# Interface chemistry of an antibody Fv designed against D-aminoacyl-tRNA deacylase

The starting design is an antibody Fv modelled across a patch of strands, loops and helix on bacterial D-aminoacyl-tRNA deacylase. All structures and mutational effects described here are computed rather than measured.

Target sequence: MIALIQRAAGARVEVAGRVVGEIAQGLLVLVCAEPADTPAQAAKLVDKLLKLRIFSDEAGRMNRSVQDVGGGLLIVSQFTLAADTASGNRPSFTGAAPAELGRALYEELLRLARERHPVVAAGEFGAHMQVHLVNDGPVTIPMRVA

Starting design: VH: QVQLKESGPGLVAPSQSLSITCTVSGFSLTNYIVNWVRQPPGKGLEWLGMIRQRGNTSYNSALKSRLSISKDNSKSQVFLKMNSLHTDDTARYYCARTRFMAMDYWGQGTTLTVSS VL: DIQMTQSPASLSASVGETVTITCRASGNLLKNLAWYQQKQGKSPQLLVYYANYLADGVPSRFSGSGSGTQYSLKINSLQPEDFGSYYCQHSSFSSSTFGGGTKLEIK

In silico complex, binder last:
């Protein structure tokens, strides 16, 4: 399961002019399921997301997690994270799970996150989304869970 | 222990400016949003505005022209300024920290009376 | 701008009863709704955040529920210390709005 994590001072997702998910402080999480993924990869990703120490402590060091600061998770499906750009100028996306599996694992990821964290917002799987973000830093962390 | 404490002038005349200080302890202003909320006597809560971790602000649209919120992270202080006071601004003024999109800790509040 | 309608404005109930307070919004709150208790002369205290999570130290007789435009605070087995005012509150990225409040009086 592939993720791109951005530390947010605020983020929201709009679909057709309507806000479908919003956080203030927290993490914007772009995520793509891979063909071999199971619910186990979703569970591992949730654990890593919640424990990731990228918020400042009192001394200015990145020693606080999203749980420590009471931030939100905004989790957005992004199959293009599986892009293969190694040859040619047109990316291949065969590394992404098929849409039905991708949707099922995205929904499972949200369910697991909501069991462990109160503020979990979502995009809309498969929709054309406008993602608004203030990246606080910037801080951007690529992550993959197998 | 997380604590917030407001201090202000108590009594001011109409048309003057209000300045209230919120002193915080037990958390860093670089990690949390702080809100200002007021409550007129016998009435409900009214959100005035907030200051975010990086110092950017948002205000209640009805009051925006008269409000200014700022902070000093090194002194753990948040400041509310309100210009052109009216008797309708008589209220108890609170500062409150945001966690999980909610105000989890509140100060005791300080009362402002606007009277000639 | 989201408008919040909180009902009832006042409520009288006996110790041991179950009461429900409701908050209705003009638009989808996406569960960004909190409940506060304010006892006379005191600061508000957080009871519930994100629609249904209890704040630390809040008795389990309190519960929040709802989604979309409608949310509720339920108090089971009402105790004498539960009298006071209750407020719902919505937060967005850039603003916050309180409901008009509910005064709970114990008979």
């Amino acid at each position: 399961m592939i993720a791109l994590i951005q530390r947010a001072a605020g983020a929201r997702v709009e679909v057709a002019g309507r806000v479908v998910g919003e956080i203030a402080q927290g993490l914007l999480v772009l995520v793509c399921a891979e063909p071999a993924d199971t619910p186990a990869q979703a569970a591992k990703l949730v654990d890593k997301l919640l424990k990731l120490r990228i918020f400042s402590d009192e001394a200015g060091r990145m020693n606080r997690s999203v749980q420590d600061v009471g931030g939100g998770l905004l989790i957005v499906s992004q199959f293009t994270l599986a892009a293969d750009t190694a040859s040619g100028n047109r990316p291949s996306f065969t590394g992404a799970a098929p849409a039905e599996l991708g949707r099922a694992l995205y929904e499972e990821l949200l369910r697991l996150a909501r069991e462990r964290h109160p503020v979990v917002a979502a995009g809309e799987f498969g929709a054309h989304m406008q993602v608004h973000l203030v990246n606080d830093g910037p801080v951007t962390i690529p992550m993959r869970v197998a | 222990q997380v604590q917030l404490k407001e201090s202000g002038p108590g009594l001011v005349a109409p048309s003057q400016s209000l300045s209230i200080t919120c002193t915080v302890s037990g958390f860093s202003l670089t990690n949390y949003i702080v809100n200002w909320v007021r409550q007129p006597p016998g009435k409900g809560l009214e959100w005035l505005g907030m200051i975010r971790q990086r110092g950017n602000t948002s205000y209640n649209s009805a009051l925006k022209s008269r409000l200014s919120i700022s902070k000093d992270n090194s002194k753990s202080q948040v400041f509310l300024k309100m210009n052109s006071l009216h008797t309708d601004d008589t209220a108890r003024y609170y500062c409150a920290r945001t966690r999980f999109m909610a105000m989890d800790y509140w100060g005791q509040g300080t009362t402002l009376t606007v009277s000639s | 701008d989201i408008q919040m309608t909180q009902s009832p404005a006042s409520l009288s109930a006996s110790v041991g009863e179950t009461v429900t307070i409701t908050c209705r919004a003009s638009g989808n709150l996406l569960k960004n709704l909190a409940w506060y208790q304010q006892k006379q002369g005191k600061s508000p205290q957080l009871l519930v955040y994100y629609a249904n999570y209890l704040a630390d130290g809040v008795p389990s007789r309190f519960s929040g529920s709802g989604s979309g435009t409608q949310y509720s605070l339920k108090i089971n087995s009402l105790q004498p210390e539960d009298f006071g005012s209750y407020y719902c509150q919505h937060s967005s990225f850039s603003s916050s709005t309180f409901g008009g409040g509910t005064k709970l009086e114990i008979k």

Numbering is sequential along each chain. Binder residues are labelled VH or VL, and all others belong to the target.

At the centre, VH Phe100 lies against Gly70, His117, Pro118 and Val119, and its backbone hydrogen-bonds to that of Gly70. The other VH loops reach Gln25, Val69 and Asp136. VL Tyr49, VL Tyr50 and VL Tyr53 gather around Pro118. Each round mutates the best design so far, called the reference.

## 1. VH p.Gln53His

VH Gln53 rests against Gln25 and hydrogen-bonds to it. With histidine here, the Fv is predicted to bind far more weakly. No reliable pose emerges, but a rigid ring may fit poorly where a flexible amide sat.

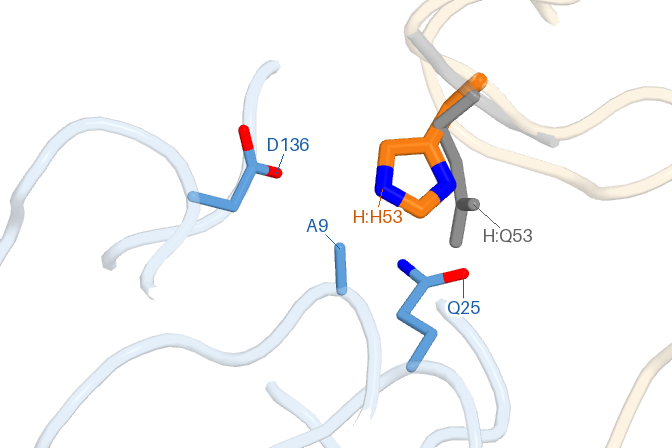
VH p.Gln53His overlaid on the reference pose near Gln25, with the old side chain gray, the new one orange and target residues blue. Each close-up shows one of several predicted models, with close polar atoms joined by dashes; some don't hold up in repeat predictions, and the text doesn't count them.

## 2. VH p.Asn31Gln + VL p.Tyr49Ser + VL p.Phe93Leu

VH Asn31 hydrogen-bonds to Gln25 and Ser56 and touches Val69. VL Tyr49 contacts Pro118, and VL Phe93 covers Gly10 and Glu22. The variant is expected to be a much weaker binder, and its placement is uncertain. Losing two aromatic surfaces could be responsible, although no mutation is isolated.

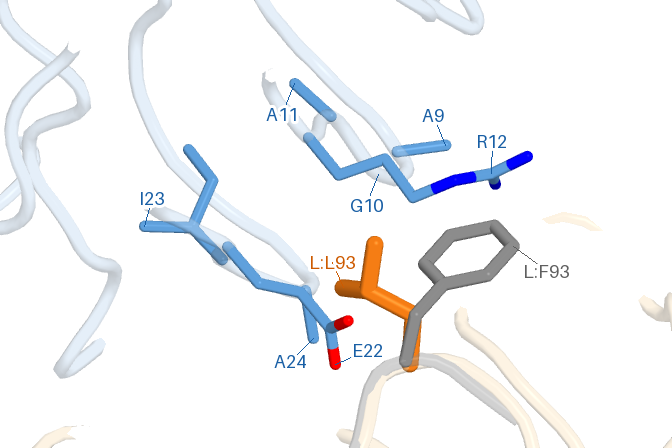
VL p.Phe93Leu overlaid on the reference pose beside Gly10, Ala11 and Glu22.

## 3. VH p.Arg54Asn + VH p.Asn56Gly + VH p.Met101Glu

VH Arg54 forms a salt bridge with Asp136 close to Arg7, VH Asn56 makes no consistent contact, and VH Met101 touches Ala24. Predicted binding is far weaker, with no dependable pose. Possible costs include a carboxylate at a nonpolar contact and a loop loosened by glycine.

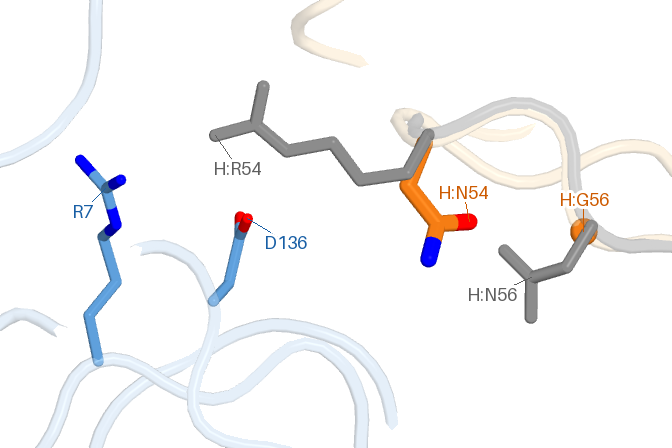
VH p.Arg54Asn + VH p.Asn56Gly overlaid on the reference pose near Arg7 and Asp136.

## 4. VH p.Tyr32Val

VH Tyr32 leans on Val69 and hydrogen-bonds to the Asp68 backbone. Valine is expected to give a far weaker binder. The complex cannot be modelled confidently, perhaps because this short side chain offers neither the ring's reach nor a polar group.

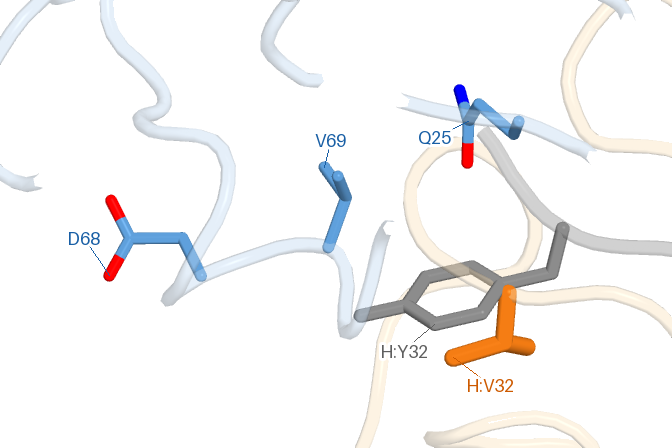
VH p.Tyr32Val with Gln25, Asp68 and Val69.

## 5. VH p.Asn31Asp + VH p.Arg54Asn + VL p.Tyr53Arg

VH Asn31 bonds to Gln25 and the Ser56 backbone, while VH Arg54 pairs with Asp136. VL Tyr53 meets Pro118 and bonds to the Arg114 backbone. This combination is predicted to bind much more weakly, and no trustworthy pose remains. Aspartate's inability to donate a side-chain hydrogen bond may contribute, as may loss of the ring beside Pro118.

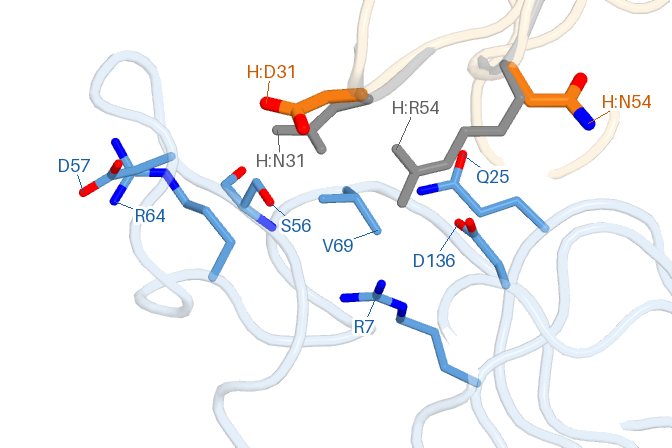
VH p.Asn31Asp + VH p.Arg54Asn overlaid on the reference pose near Gln25, Ser56 and Asp136.

## 6. VL p.Leu30Ile + VL p.Tyr49Arg + VL p.Phe93Ile

VL Leu30 sits against Val19 and Val20, VL Tyr49 against Pro118, and VL Phe93 against Gly10 and Glu22. A much weaker binder is expected. Its contacts are unresolved, but β-branched and charged replacements may match these surfaces poorly.

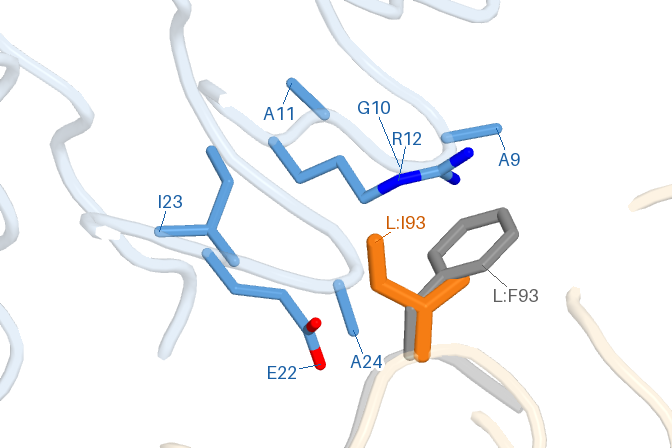
VL p.Phe93Ile overlaid on the reference pose beside Gly10 and Glu22.

## 7. VL p.Tyr53Ala

VL Tyr53 contacts Pro118 and the Arg114 backbone. Trimmed to alanine here, the Fv is predicted to bind far more weakly and has no well-defined pose. A methyl group probably cannot replace a ring against proline.

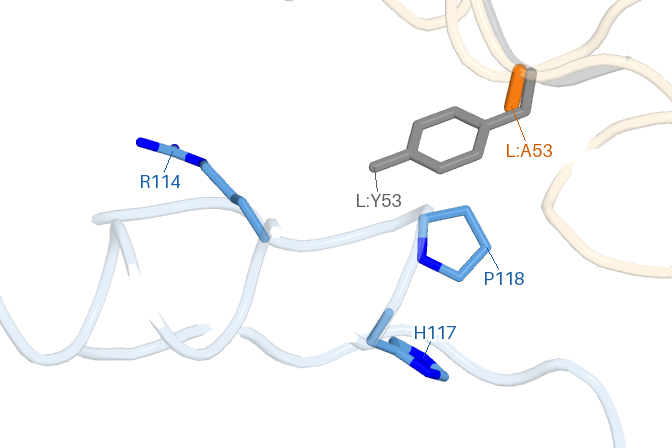
VL p.Tyr53Ala overlaid on the reference pose near Arg114, His117 and Pro118.

## 8. VH p.Arg54Asn

VH Arg54 pairs with Asp136 while lying near the positively charged Arg7. The variant is predicted to bind far more tightly and becomes the reference.

VH Asn54 only grazes Ala9, Val134 and Asp136. VH Gln53 gains contact with Ala9 and VL Phe93 with Ala11, although hydrogen bonds from VH Tyr32 to Asp68 and VH Gln53 to Gln25 disappear. Relief of repulsion from Arg7 plausibly outweighs the lost salt bridge. The losses in rounds 3 and 5 therefore probably involve the accompanying mutations.

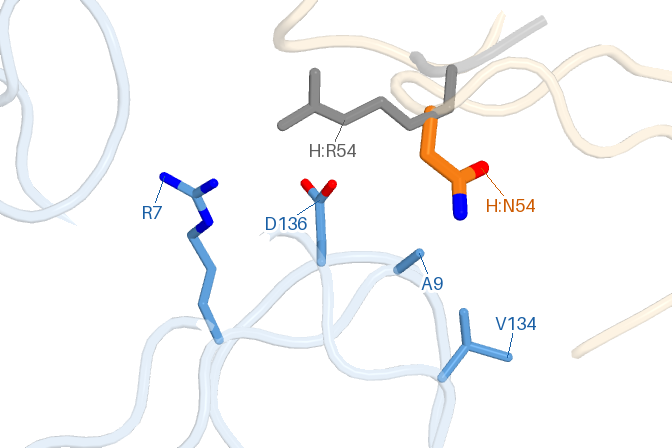
VH p.Arg54Asn with Arg7, Ala9, Val134 and Asp136.

## 9. VH p.Asn31Ser + VH p.Gln53Thr + VL p.Tyr53His

In the new reference, VH Asn31 engages Gln25, Ser56 and Val69, VH Gln53 touches Ala9, and VL Tyr53 rests on Pro118. Together, the mutations are expected to make a much stronger binder, and all are carried forward.

VH Ser31 preserves the hydrogen bonds to Gln25 and Ser56, VH Thr53 contacts Gln25 and bonds to Asp136, and VL His53 keeps a ring on Pro118. Elsewhere, VH Gly26 bonds to Glu58, VH Tyr32 regains Asp68 and VH Asn54 settles against Ala9, while VL Tyr50 loses its bond to Val120. Shorter polar side chains may let the VH loops seat better, but no single mutation can be credited.

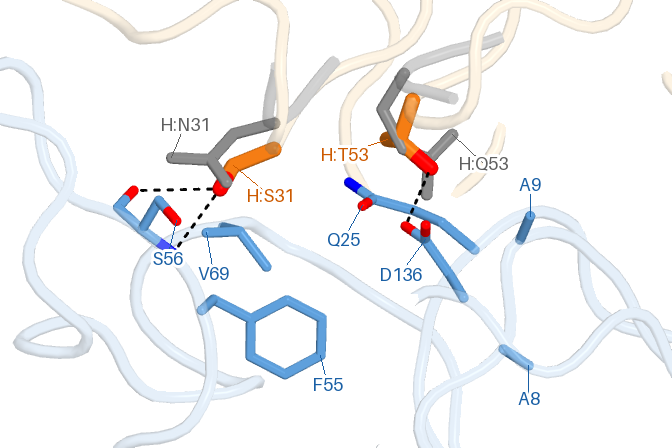
VH p.Asn31Ser + VH p.Gln53Thr with Gln25, Ser56 and Asp136.

## 10. VH p.Arg52Val

VH Arg52 makes only glancing contact with Ala9. The valine variant is predicted to bind much more weakly and cannot be placed reliably. The contacts do not explain this; the arginine might support the loop's shape.

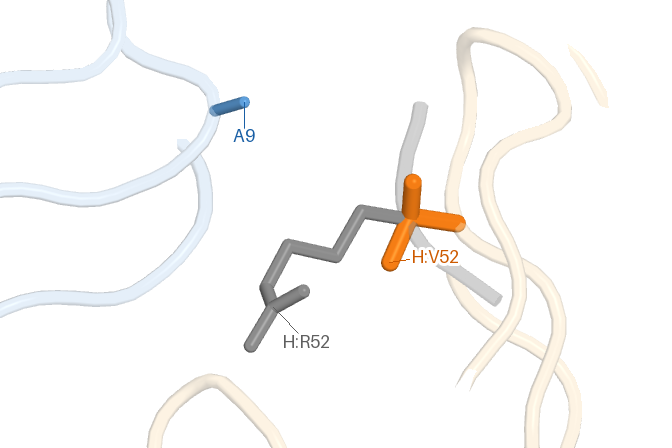
VH p.Arg52Val beside Ala9.

## 11. VH p.Phe27Arg + VH p.Asn54His + VH p.Arg99Asn

VH Phe27 bonds through its backbone to Glu58, and VH Asn54 touches Ala9. VH Arg99 lies along Val69 and Gly70, bonding to the Gln67 and Asp68 backbones. The result is expected to be a far weaker binder.

VH Arg27 now bonds to the Asp68 backbone and VH His54 contacts Ala9 and Val134, but VH Asn99 merely brushes Val69 and Gly70. The Glu58 bonds vanish, as do the links from VH Tyr32 to Asp68 and VL Phe93 to Ala11. Disruption of this hydrogen-bond network is a likely cause.

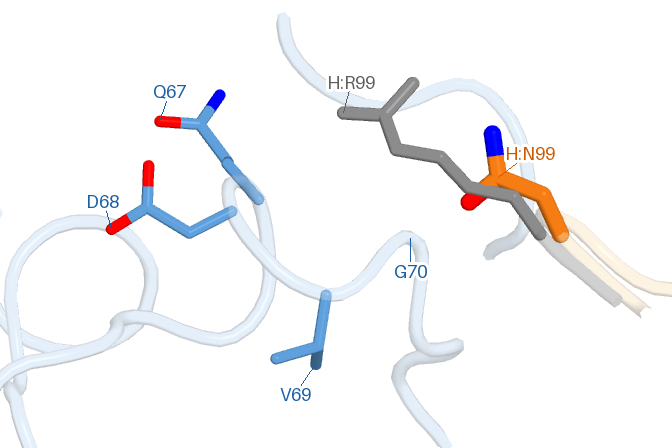
VH p.Arg99Asn with Gln67, Asp68, Val69 and Gly70.

## 12. VH p.Tyr32His

VH Tyr32 touches Val69 and bonds to the Asp68 backbone. Predicted binding is essentially unchanged with histidine, and the reference stands. VH His32 rests on Val69 and bonds to its backbone, while VH Arg99 loses its Asp68 bond and Val69 contact. Set against round 4, this suggests that a ring able to hydrogen-bond is what matters.

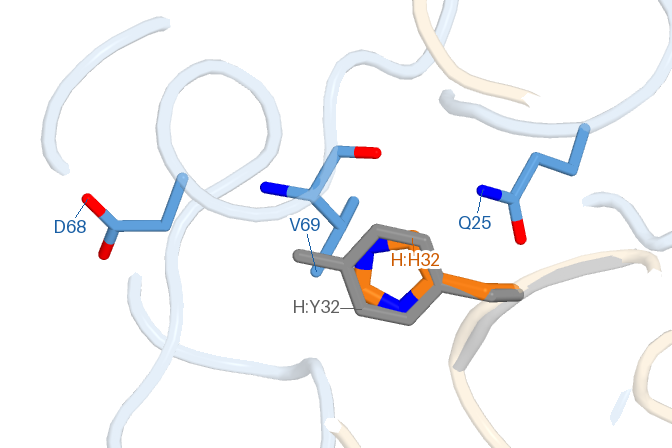
VH p.Tyr32His with Gln25, Asp68 and Val69.

## 13. VH p.Arg52Tyr + VH p.Asn54Pro + VL p.His53Arg

VH Arg52 skims Ala9, VH Asn54 contacts it more fully, and VL His53 meets Pro118. The mutant is predicted to bind far more weakly, with no credible pose. Proline may distort the loop, and the other mutations alter positions that appeared sensitive in rounds 7 and 10.

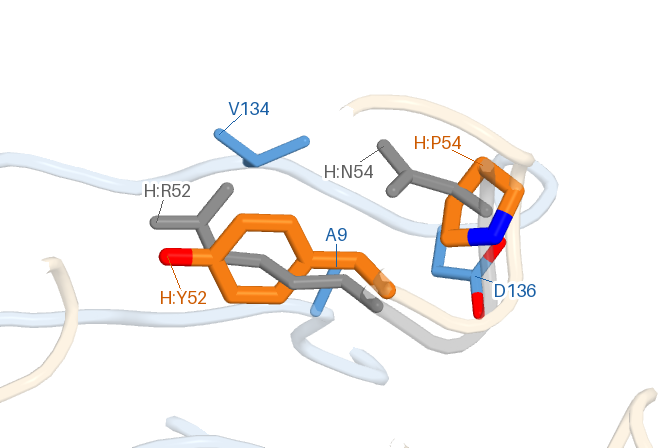
VH p.Arg52Tyr + VH p.Asn54Pro overlaid on the reference pose near Ala9, Val134 and Asp136.

## 14. VL p.Asn32Thr

VL Asn32 scarcely reaches Glu22. The threonine variant is expected to bind about as well and is not retained. It makes no persistent contact at this position, consistent with a peripheral role.

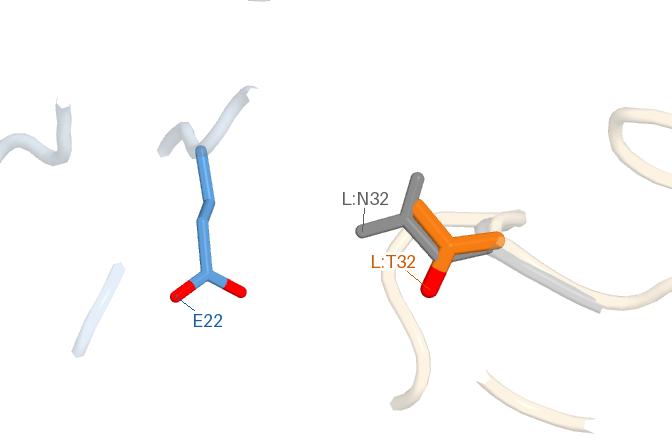
VL p.Asn32Thr beside Glu22.

## 15. VH p.Asn54Lys

VH Asn54 rests against Ala9. Lysine is expected to give a weaker binder, so asparagine stays. VH Lys54 contacts Asp136 and returns positive charge to the vicinity of Arg7. VL Tyr50 regains its Val120 bond, but the Glu58 bonds and that between VH Thr53 and Asp136 are lost. This supports the repulsion inferred in round 8.

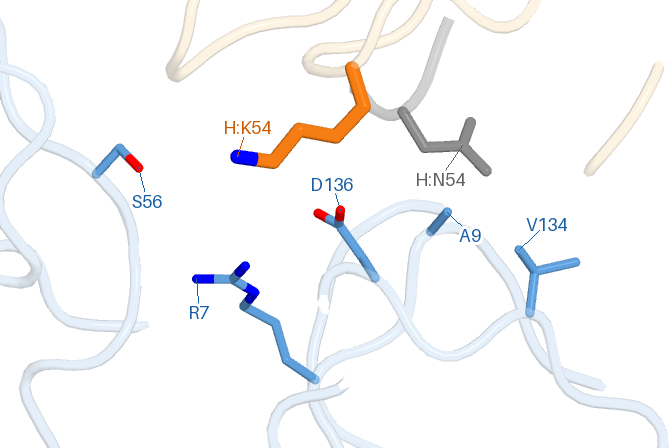
VH p.Asn54Lys with Arg7, Ala9 and Asp136.

## The resulting design and the target's preferences

The best design is that of round 9, carrying VH p.Asn31Ser + VH p.Gln53Thr + VH p.Arg54Asn + VL p.Tyr53His. It is predicted to bind far more tightly than the starting Fv.

Final design: VH: QVQLKESGPGLVAPSQSLSITCTVSGFSLTSYIVNWVRQPPGKGLEWLGMIRTNGNTSYNSALKSRLSISKDNSKSQVFLKMNSLHTDDTARYYCARTRFMAMDYWGQGTTLTVSS VL: DIQMTQSPASLSASVGETVTITCRASGNLLKNLAWYQQKQGKSPQLLVYYANHLADGVPSRFSGSGSGTQYSLKINSLQPEDFGSYYCQHSSFSSSTFGGGTKLEIK

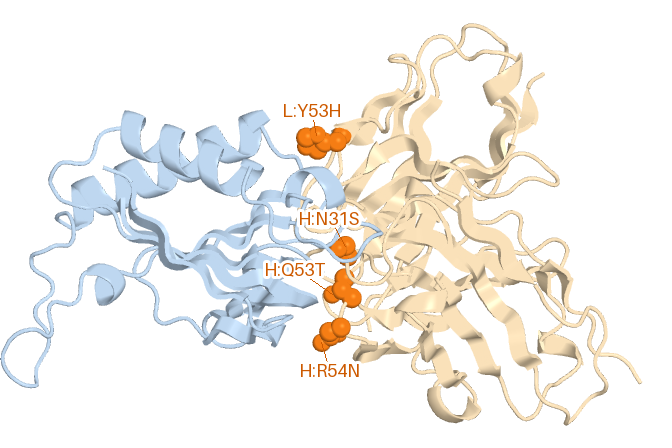
The final complex, with the target pale blue, the binder pale orange and side chains that differ from the start as orange spheres.

The predictions favor rings around Pro118 and Val119, supplied by VH Phe100 and VL positions 49, 50 and 53, although only the last is tested alone. VH Met101, VL Leu30 and VL Phe93 extend the nonpolar contact. The backbone from Gln67 to Val69 appears to suit a hydrogen-bonding ring at VH 32 and, less certainly, a long donor such as arginine at VH 99. Small polar residues at VH 31 and VH 53 are favored in combination with VL His53, as is neutral asparagine at VH 54.

The predictions argue against positive charge at VH 54, histidine at VH 53, small aliphatic residues at VH 32 or VL 53, and replacing VH Arg52, despite its slight contact with the target.